# Designing a nanobody against ApaG

The starting design is a nanobody that cannot be placed with confidence on its target, the bacterial protein ApaG. All structures and binding effects here are computed rather than measured, and may be mistaken.

Target sequence: MSAENKILIEVFPRYIADQSMPSAHKYAFAYTIKITNAGATAAKLISRHWLITDANGKVEDVRGEGVIGKTPYLKPGEEFTYTSGALIETAVGVMQGEYTMLSDSGENFDVPIPRFTLSIPRTLH

Starting design: EVQLVESGGGLVQPGRSLTLSCAASGFSVRFSVLGWYRQAPGKQRELVALIFIFGSYSADSVKGRFTISRDNAKNSIYLQMNSLRPEDTALYYCAKESSSLMAVPDPESAYWGQGTQVTVSS

This is the structural model for those sequences.
């Protein structure tokens, strides 16, 4: 990713107990993502690609246009924050992926999303 | 078997309101991302509204006029359409995301209903 096309990704996952039903193997997680254009050129988020792995080793590959029904356009220094979710069959899982961006220069470029863990809260006693 | 059955469409005058329903079977709407799409003649299918665990989203073209809602007991979602305009004329589809992600349904992997027609004309 060039200095002109520098996108920073921060991910904040959390467990959503009231939308989960562990007795039915349904574990709901939210993840809030903050996307910052730290580059010199404006860019538009056009698509996403996710890999979700649960504790049983089940892997799901998901692709789609935009995020939450939007294709945010970010000028240098601008940021966009959104929250989405995942429903997995295990209490622990891992997500990773990428966004595809379109720069104002007309160049498509991929932005890796750091791998992060989905996990229920633990009590250490 | 996943099924989505839309209803509530019809012919209405501009400025009036209409409520669409989507009855789901084979899965729980509580744990799903669902949405309404529409397709006017000669146009591409476009997202109208989404509902997910943290809230809802409406497309800019209908923002402030259309509201999506969910009734877990009836396993259904609804689209309340207010202040209808002739450009809202379209076939309206209910869609379900097929993945474990609670994100916008992908047209190639989503489950779709057969649609319900809304026609807005004087």
């Amino acid at each position: 990713m060039s200095a002109e096309n520098k996108i920073l990704i921060e991910v904040f996952p959390r467990y959503i107990a009231d939308q989960s039903m562990p007795s039915a193997h349904k574990y709901a997680f939210a993840y809030t993502i903050k996307i910052t254009n730290a580059g010199a050129t404006a860019a538009k988020l056009i698509s996403r690609h996710w890999l979700i792995t649960d504790a049983n080793g089940k892997v799901e590959d998901v692709r789609g246009e935009g995020v939450i029904g939007k294709t945010p356009y970010l000028k240098p220094g601008e940021e966009f924050t959104y929250t989405s979710g995942a429903l997995i069959e295990t209490a622990v899982g891992v997500m990773q992926g990428e966004y595809t961006m379109l720069s104002d220069s007309g160049e498509n470029f991929d932005v890796p999303i750091p791998r992060f863990t989905l996990s229920i809260p633990r009590t250490l006693h | 078997e996943v099924q989505l059955v839309e209803s509530g469409g019809g012919l209405v005058q501009p400025g009036r309101s209409l409520t669409l329903s989507c009855a789901a079977s084979g899965f729980s709407v509580r744990f799903s991302v669902l949405g309404w799409y529409r397709q006017a003649p000669g146009k591409q299918r476009e997202l109208v509204a989404l509902i997910f665990i943290f809230g809802s989203y409406s497309a800019d073209s209908v923002k402030g006029r259309f509201t999506i809602s969910r009734d877990n007991a009836k396993n259904s979602i609804y689209l309340q359409m207010n202040s209808l305009r002739p450009e809202d004329t379209a076939l309206y589809y209910c869609a379900k995301e097929s993945s474990s992600l609670m994100a916008v349904p992908d047209p190639e992997s989503a489950y779709w209903g057969q649609g319900t027609q809304v026609t807005v004309s004087s």

Numbering runs sequentially along each chain, without an antibody scheme. Each trial mutates the best design so far, the incumbent, and is compared with it. Mutated residues always belong to the binder.

## The CDR3 and CDR2 loops

Trial 1. What happens with Ser100 to Gly and Leu101 to His, at CDR3 positions whose contacts are uncertain?

Result. The predicted effect is negative, and the start remains the incumbent. The mutant has no reliable placement either, so contacts cannot explain the loss.

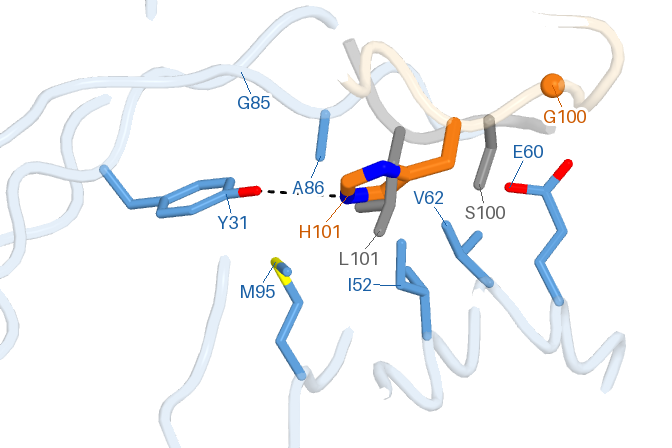
Ser100 to Gly and Leu101 to His, with old side chains gray, new ones orange, and target residues including Tyr31, Ile52 and Val62 blue. In every panel, a dashed line is a polar contact in that particular model; the description keeps to bonds found in a majority of the models.

Trial 2. How do Ser99 to Phe and Leu101 to Tyr fare, putting aromatic rings in the same stretch?

Result. They are expected to hurt and are dropped. How the binder sits is still unresolved, which leaves the cause open.

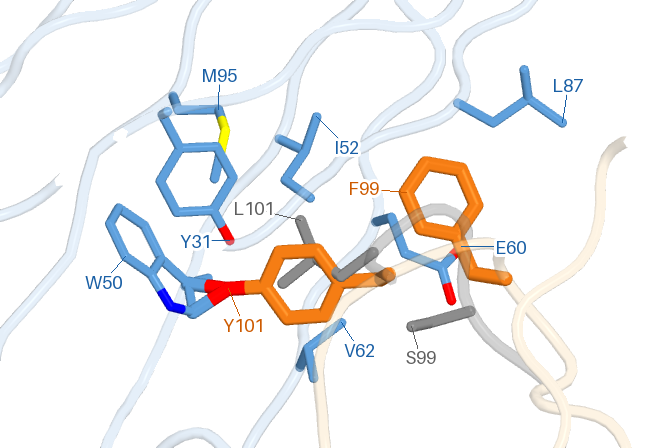
Ser99 to Phe and Leu101 to Tyr, with target Tyr31, Trp50, Ile52 and Leu87.

Trial 3. In CDR2, also without established contacts, what comes of Phe54 to Asp and Tyr57 to His?

Result. The prediction is negative, again with no dependable structure to interpret. The start stays.

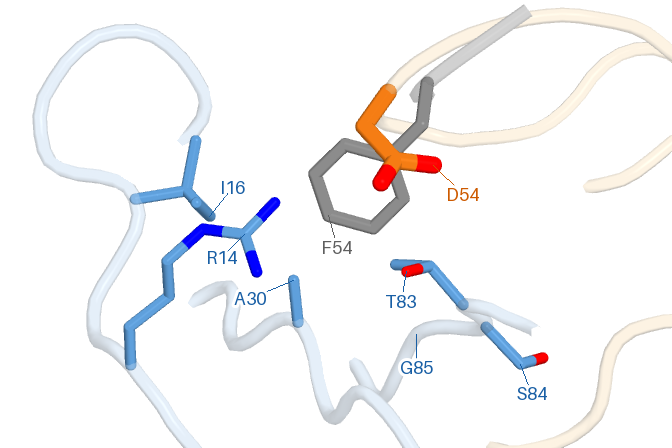
Phe54 to Asp, with target Arg14, Ile16, Ala30 and Thr83.

Trial 4. What about enlarging a side chain of uncertain role in each loop, with Ile53 to Phe and Ser100 to His?

Result. The pair is expected to help and is carried forward. The binder now has a definite placement, with Phe53 against target Ile16, Gln19, Ala28, Gly85 and Ala86, and His100 against target Leu87. The small alanines and glycine plausibly leave room for a flat ring, though either mutation could be responsible.

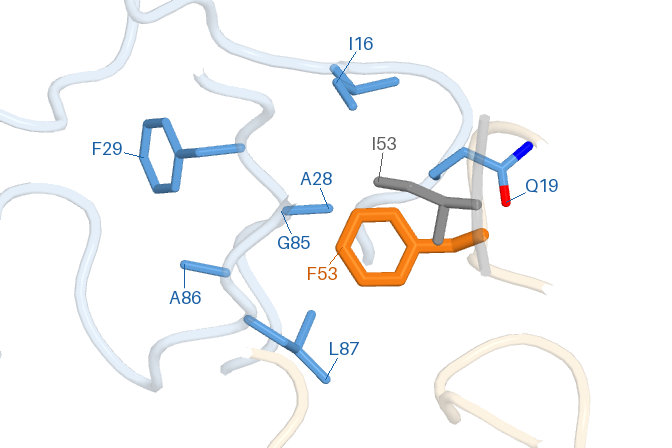
Ile53 to Phe, with target Ile16, Gln19, Ala28 and Ala86.

Trial 5. Binder Phe54 now touches target Ile16 and Thr83 through Gly85, while Tyr57 lies along the target loop from Ile68 to Lys70. What follows from Phe54 to Asp and Tyr57 to Asn?

Result. The predicted effect is negative, so the incumbent stands. The placement becomes uncertain again, suggesting that this design relies on at least one of those rings.

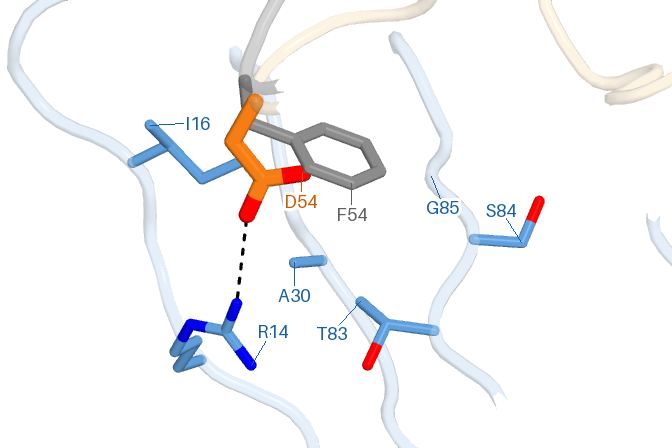
Phe54 to Asp, with target Ile16, Thr83, Ser84 and Gly85.

## The strands around target Ile52, Val62 and Leu87

Trial 6. Binder His100 rests on target Leu87, and Leu101 reaches target Tyr31, Trp50, Ile52, Val62, Ala86 and Met95. What do His100 to Asn and Leu101 to Ile do?

Result. Predicted binding is about the same, and neither is kept. Ile101 touches only target Trp50, Ile52 and Val62. Asn100 still meets target Leu87 and makes backbone hydrogen bonds to it and to target Glu60, while binder Phe31 also reaches Leu87. These gains may offset the reduced packing.

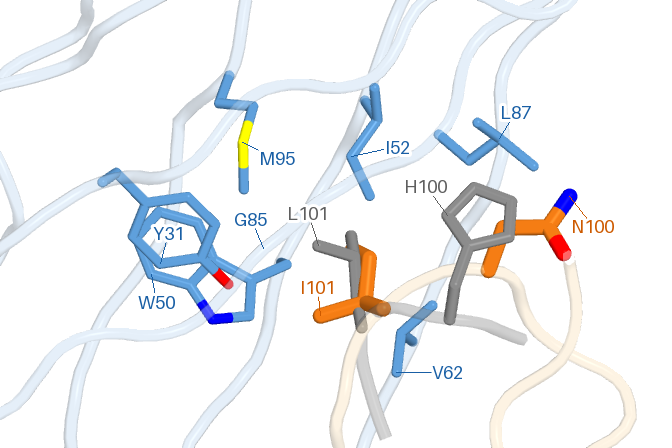
His100 to Asn and Leu101 to Ile, with target Trp50, Ile52, Val62 and Leu87.

Trial 7. Binder Gly55 in CDR2 has no lasting contact, and Leu101 still occupies its hydrophobic patch. How does the design respond to Gly55 to Leu and Leu101 to Val?

Result. The predicted effect is strongly positive, making this the incumbent. Leu55 meets target Ser84, and Val101 keeps just target Ile52 and Val62. Binder Phe31 gains target Leu87 and binder Phe52 gains target Gly85 and Ala86, while binder Phe53 leaves Ala86 and binder Phe54 leaves target Thr83 and Ser84. Adding bulk to one loop while trimming the other may seat both better, but the contributions cannot be separated.

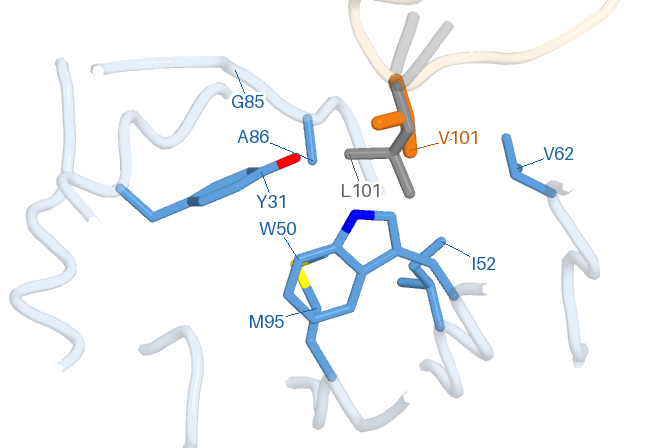
Leu101 to Val, with target Tyr31, Trp50, Ile52 and Val62.

Trial 8. Binder Tyr57 covers target Ile68 through Lys70 and hydrogen-bonds to the Gly69 backbone. Binder His100 touches target Leu87, its backbone bonding to target Glu60 and Leu87. What is the effect of Tyr57 to Ala and His100 to Phe?

Result. Little change is expected, and the incumbent stays. Ala57 retains only target Ile68, while Phe100 keeps the Leu87 contacts but loses Glu60. Unless the mutations offset each other, the tyrosine ring seems dispensable here.

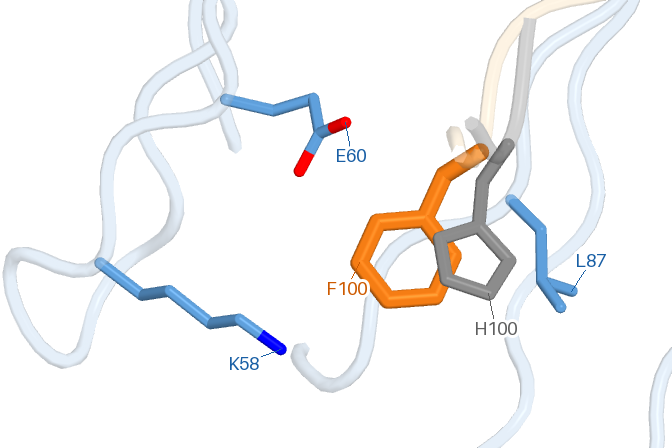
His100 to Phe, with target Lys58, Glu60 and Leu87.

## The surface around target Gln19, Met21 and Ala28

Trial 9. Binder Phe53 sits against target Gln19, Ala28 and Leu87, and Val104 in CDR3 grazes target Arg48 and Gly69. Where do Phe53 to Leu and Val104 to Leu lead?

Result. The predicted effect is roughly neutral, and neither is adopted. Leu53 holds only target Ala28, and Leu104 settles on target Gly69. Binder Phe54 trades target Ile16 for Ala30 and Thr83, while target Lys70 loses its contact with binder Tyr57 and its salt bridge to binder Asp60. Gains and losses may cancel.

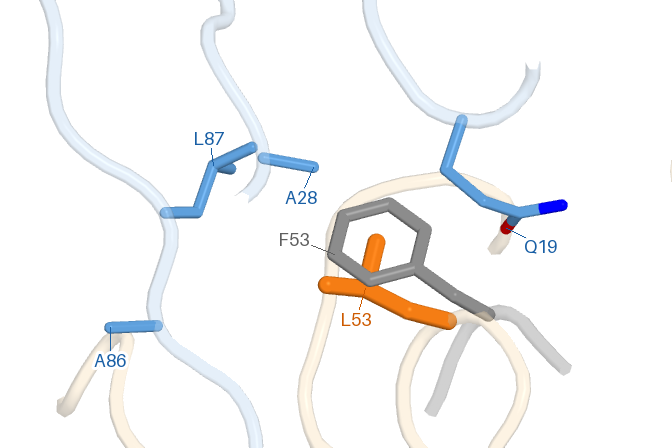
Phe53 to Leu, with target Gln19, Ala28, Ala86 and Leu87.

Trial 10. Binder Arg30 in CDR1 brushes target Ser20 and Met21, and Phe53 sits as before. What do the conservative mutations Arg30 to Lys and Phe53 to Tyr bring?

Result. They are expected to hurt greatly and are discarded. Lys30 only skims target Met21, and Tyr53 keeps target Ala28 and Leu87 but loses Gln19. The added hydroxyl may be poorly accommodated, although such modest contact changes do not explain so large a loss.

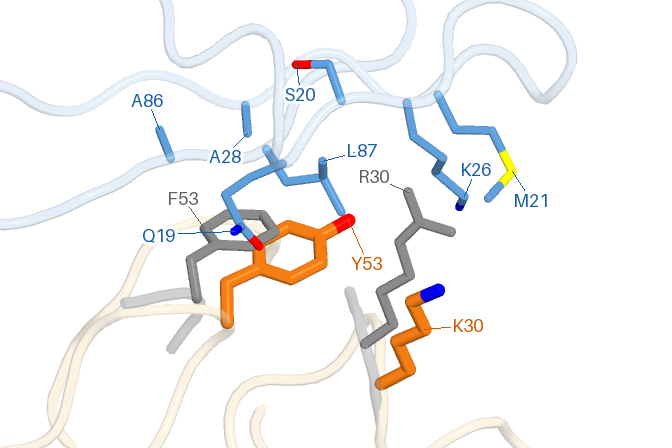
Arg30 to Lys and Phe53 to Tyr, with target Gln19, Met21, Ala28 and Leu87.

Trial 11. Binder Met102 in CDR3 hydrogen-bonds through its backbone to target Ser84 and Gly85. What if Met102 to Leu accompanies Arg30 to Asn, at that lightly engaged CDR1 position?

Result. The prediction is negative, leaving the incumbent in place. Leu102 preserves both bonds, but Asn30 has no stable partner. Binder Phe54 gains target Ala30, and binder Tyr57 exchanges target Lys70 for a hydrogen bond to the target Thr83 backbone. Both replacements of Arg30 accompany losses, so arginine may matter, but neither is tested alone.

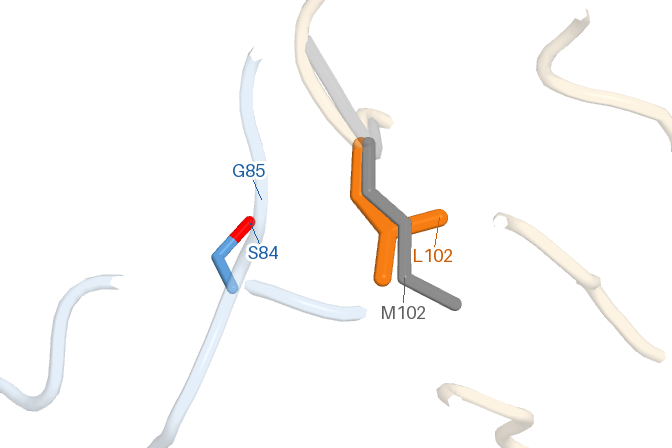
Met102 to Leu, with target Ser84 and Gly85.

## CDR3 near target Arg48, and the flanks of CDR2

Trial 12. Binder His100 engages target Glu60 and Leu87, while Val104 makes glancing contact with target Arg48 and Gly69. How do His100 to Trp and Val104 to His compare?

Result. This pair is expected to hurt and is not retained. Trp100 keeps the backbone bonds, adds a hydrogen bond to target Glu60, and lies against target Ile52, Lys58, Glu60 and Ile88. The His104 backbone bonds to target Arg48. The extra contacts do not explain the loss, though the side chain at 100 no longer rests on target Leu87.

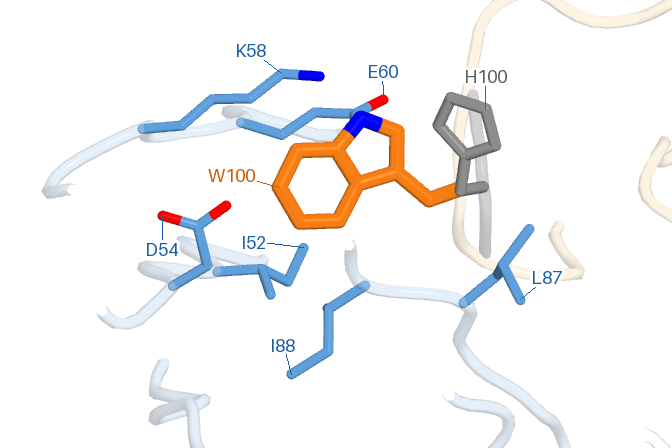
His100 to Trp, with target Ile52, Lys58, Glu60, Leu87 and Ile88.

Trial 13. Binder Phe54 touches only target Ile16, and Ala103 just reaches target Arg48. What happens with Phe54 to Asp and Ala103 to Gln?

Result. The predicted effect is positive, and both join the incumbent. Gln103 hydrogen-bonds to target Arg48 and lies against it and target Val62. Asp54 meets target Gln19, which also gains a hydrogen bond from binder framework Arg70. These contacts may outweigh repulsion between Asp54 and nearby target Asp18. Asp54 also appears in trials 3 and 5, but here its partner mutation differs and binder Leu55 may have taken over part of the ring's role.

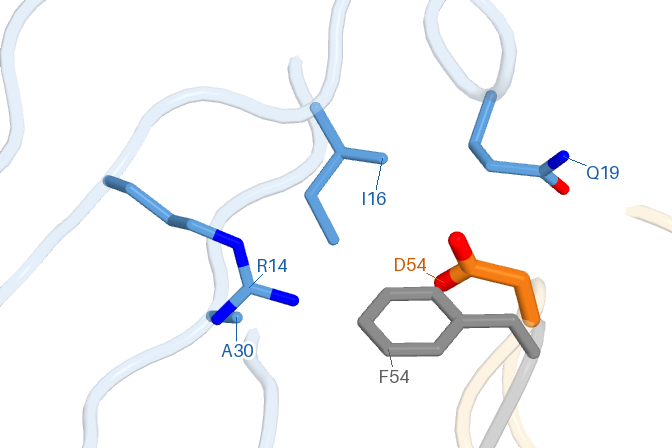
Phe54 to Asp, with target Arg14, Ile16, Gln19 and Ala30.

Trial 14. Binder Tyr57 leans on target Ile68 and Lys70, while Pro105 in CDR3 has no persistent contact. What comes of Tyr57 to Asn and Pro105 to Ala?

Result. Together they are expected to help, and both are kept. Asn57 touches target Ile68 and hydrogen-bonds to its backbone, and binder Leu50 now reaches Ile68 too. A short amide may suit this loop once the surrounding packing has changed from that of trial 5. Ala105 still has no steady partner, but could act through CDR3 flexibility.

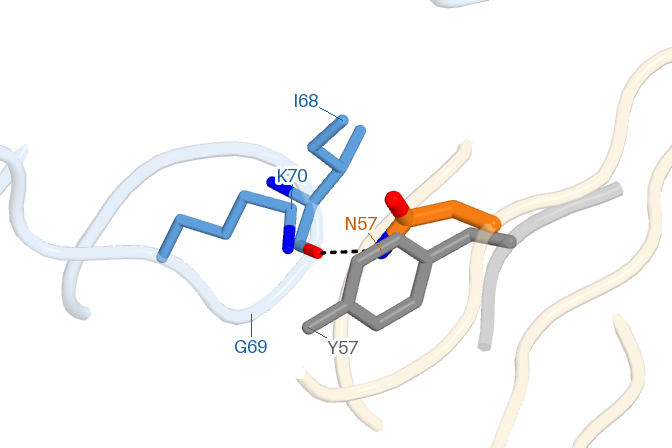
Tyr57 to Asn, with target Ile68, Gly69 and Lys70.

Trial 15. Binder Val101 contacts target Ile52 and Val62, and Gln103 touches and hydrogen-bonds to target Arg48. What follows from Val101 to Ile and Gln103 to Pro?

Result. A strongly negative effect is predicted, so the incumbent holds. Ile101 touches the same residues, and Pro103 stays against target Arg48, now with a backbone hydrogen bond. Binder Leu50 loses target Ile68, and binder Asp54 loses target Gln19. Since Ile101 is tolerated in trial 6, the lost amide or proline's rigidity is the likelier cause, though neither is isolated.

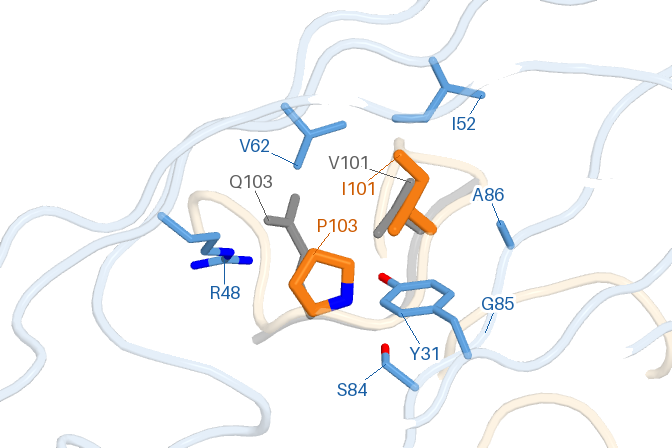
Val101 to Ile and Gln103 to Pro, with target Arg48, Ile52 and Val62.

## The whole interface

The best design is the incumbent from trial 14. It has a confidently modelled interface and is predicted to bind far better than the start. It carries Ile53 to Phe, Phe54 to Asp, Gly55 to Leu, Tyr57 to Asn, Ser100 to His, Leu101 to Val, Ala103 to Gln and Pro105 to Ala.

Final design: EVQLVESGGGLVQPGRSLTLSCAASGFSVRFSVLGWYRQAPGKQRELVALIFFDLSNSADSVKGRFTISRDNAKNSIYLQMNSLRPEDTALYYCAKESSHVMQVADPESAYWGQGTQVTVSS

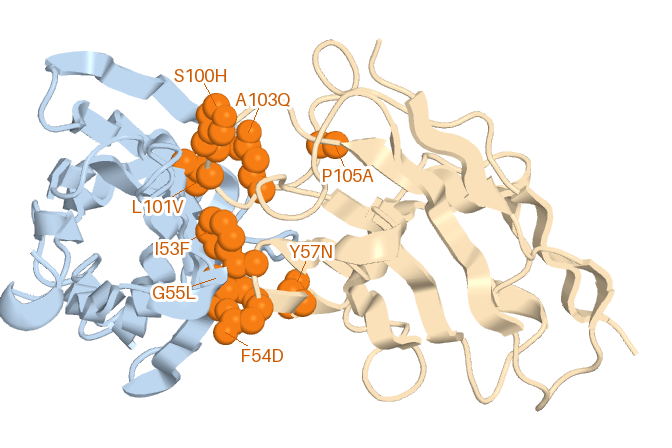
The final complex, with the target pale blue, the binder pale orange, and side chains that differ from the start as orange spheres.

The predictions favor hydrophobic cover over the target's strands at Ala28, Ala30 and Thr83 through Leu87, supplied by binder Phe31, Phe52, Phe53 and Leu55. Binder positions 100 and 102 pair backbone to backbone with target Leu87 and Gly85. Histidine, asparagine and phenylalanine all appear acceptable at 100, and a compact valine at 101 suits target Ile52 and Val62.

Around this core, they favor polar partners: binder Gln103 for target Arg48, binder Asn57 for the target Ile68 backbone, binder Arg30 for the target Ser20 backbone, and binder Asp60 for target Lys70.

They disfavor tyrosine at 53, replacing Arg30, proline at 103, tryptophan at 100 with histidine at 104, and polar rings at 101. Removing both rings at 54 and 57 before the neighboring packing is in place is also expected to hurt. Every mutation is tested in a pair, so each single-position preference remains an inference.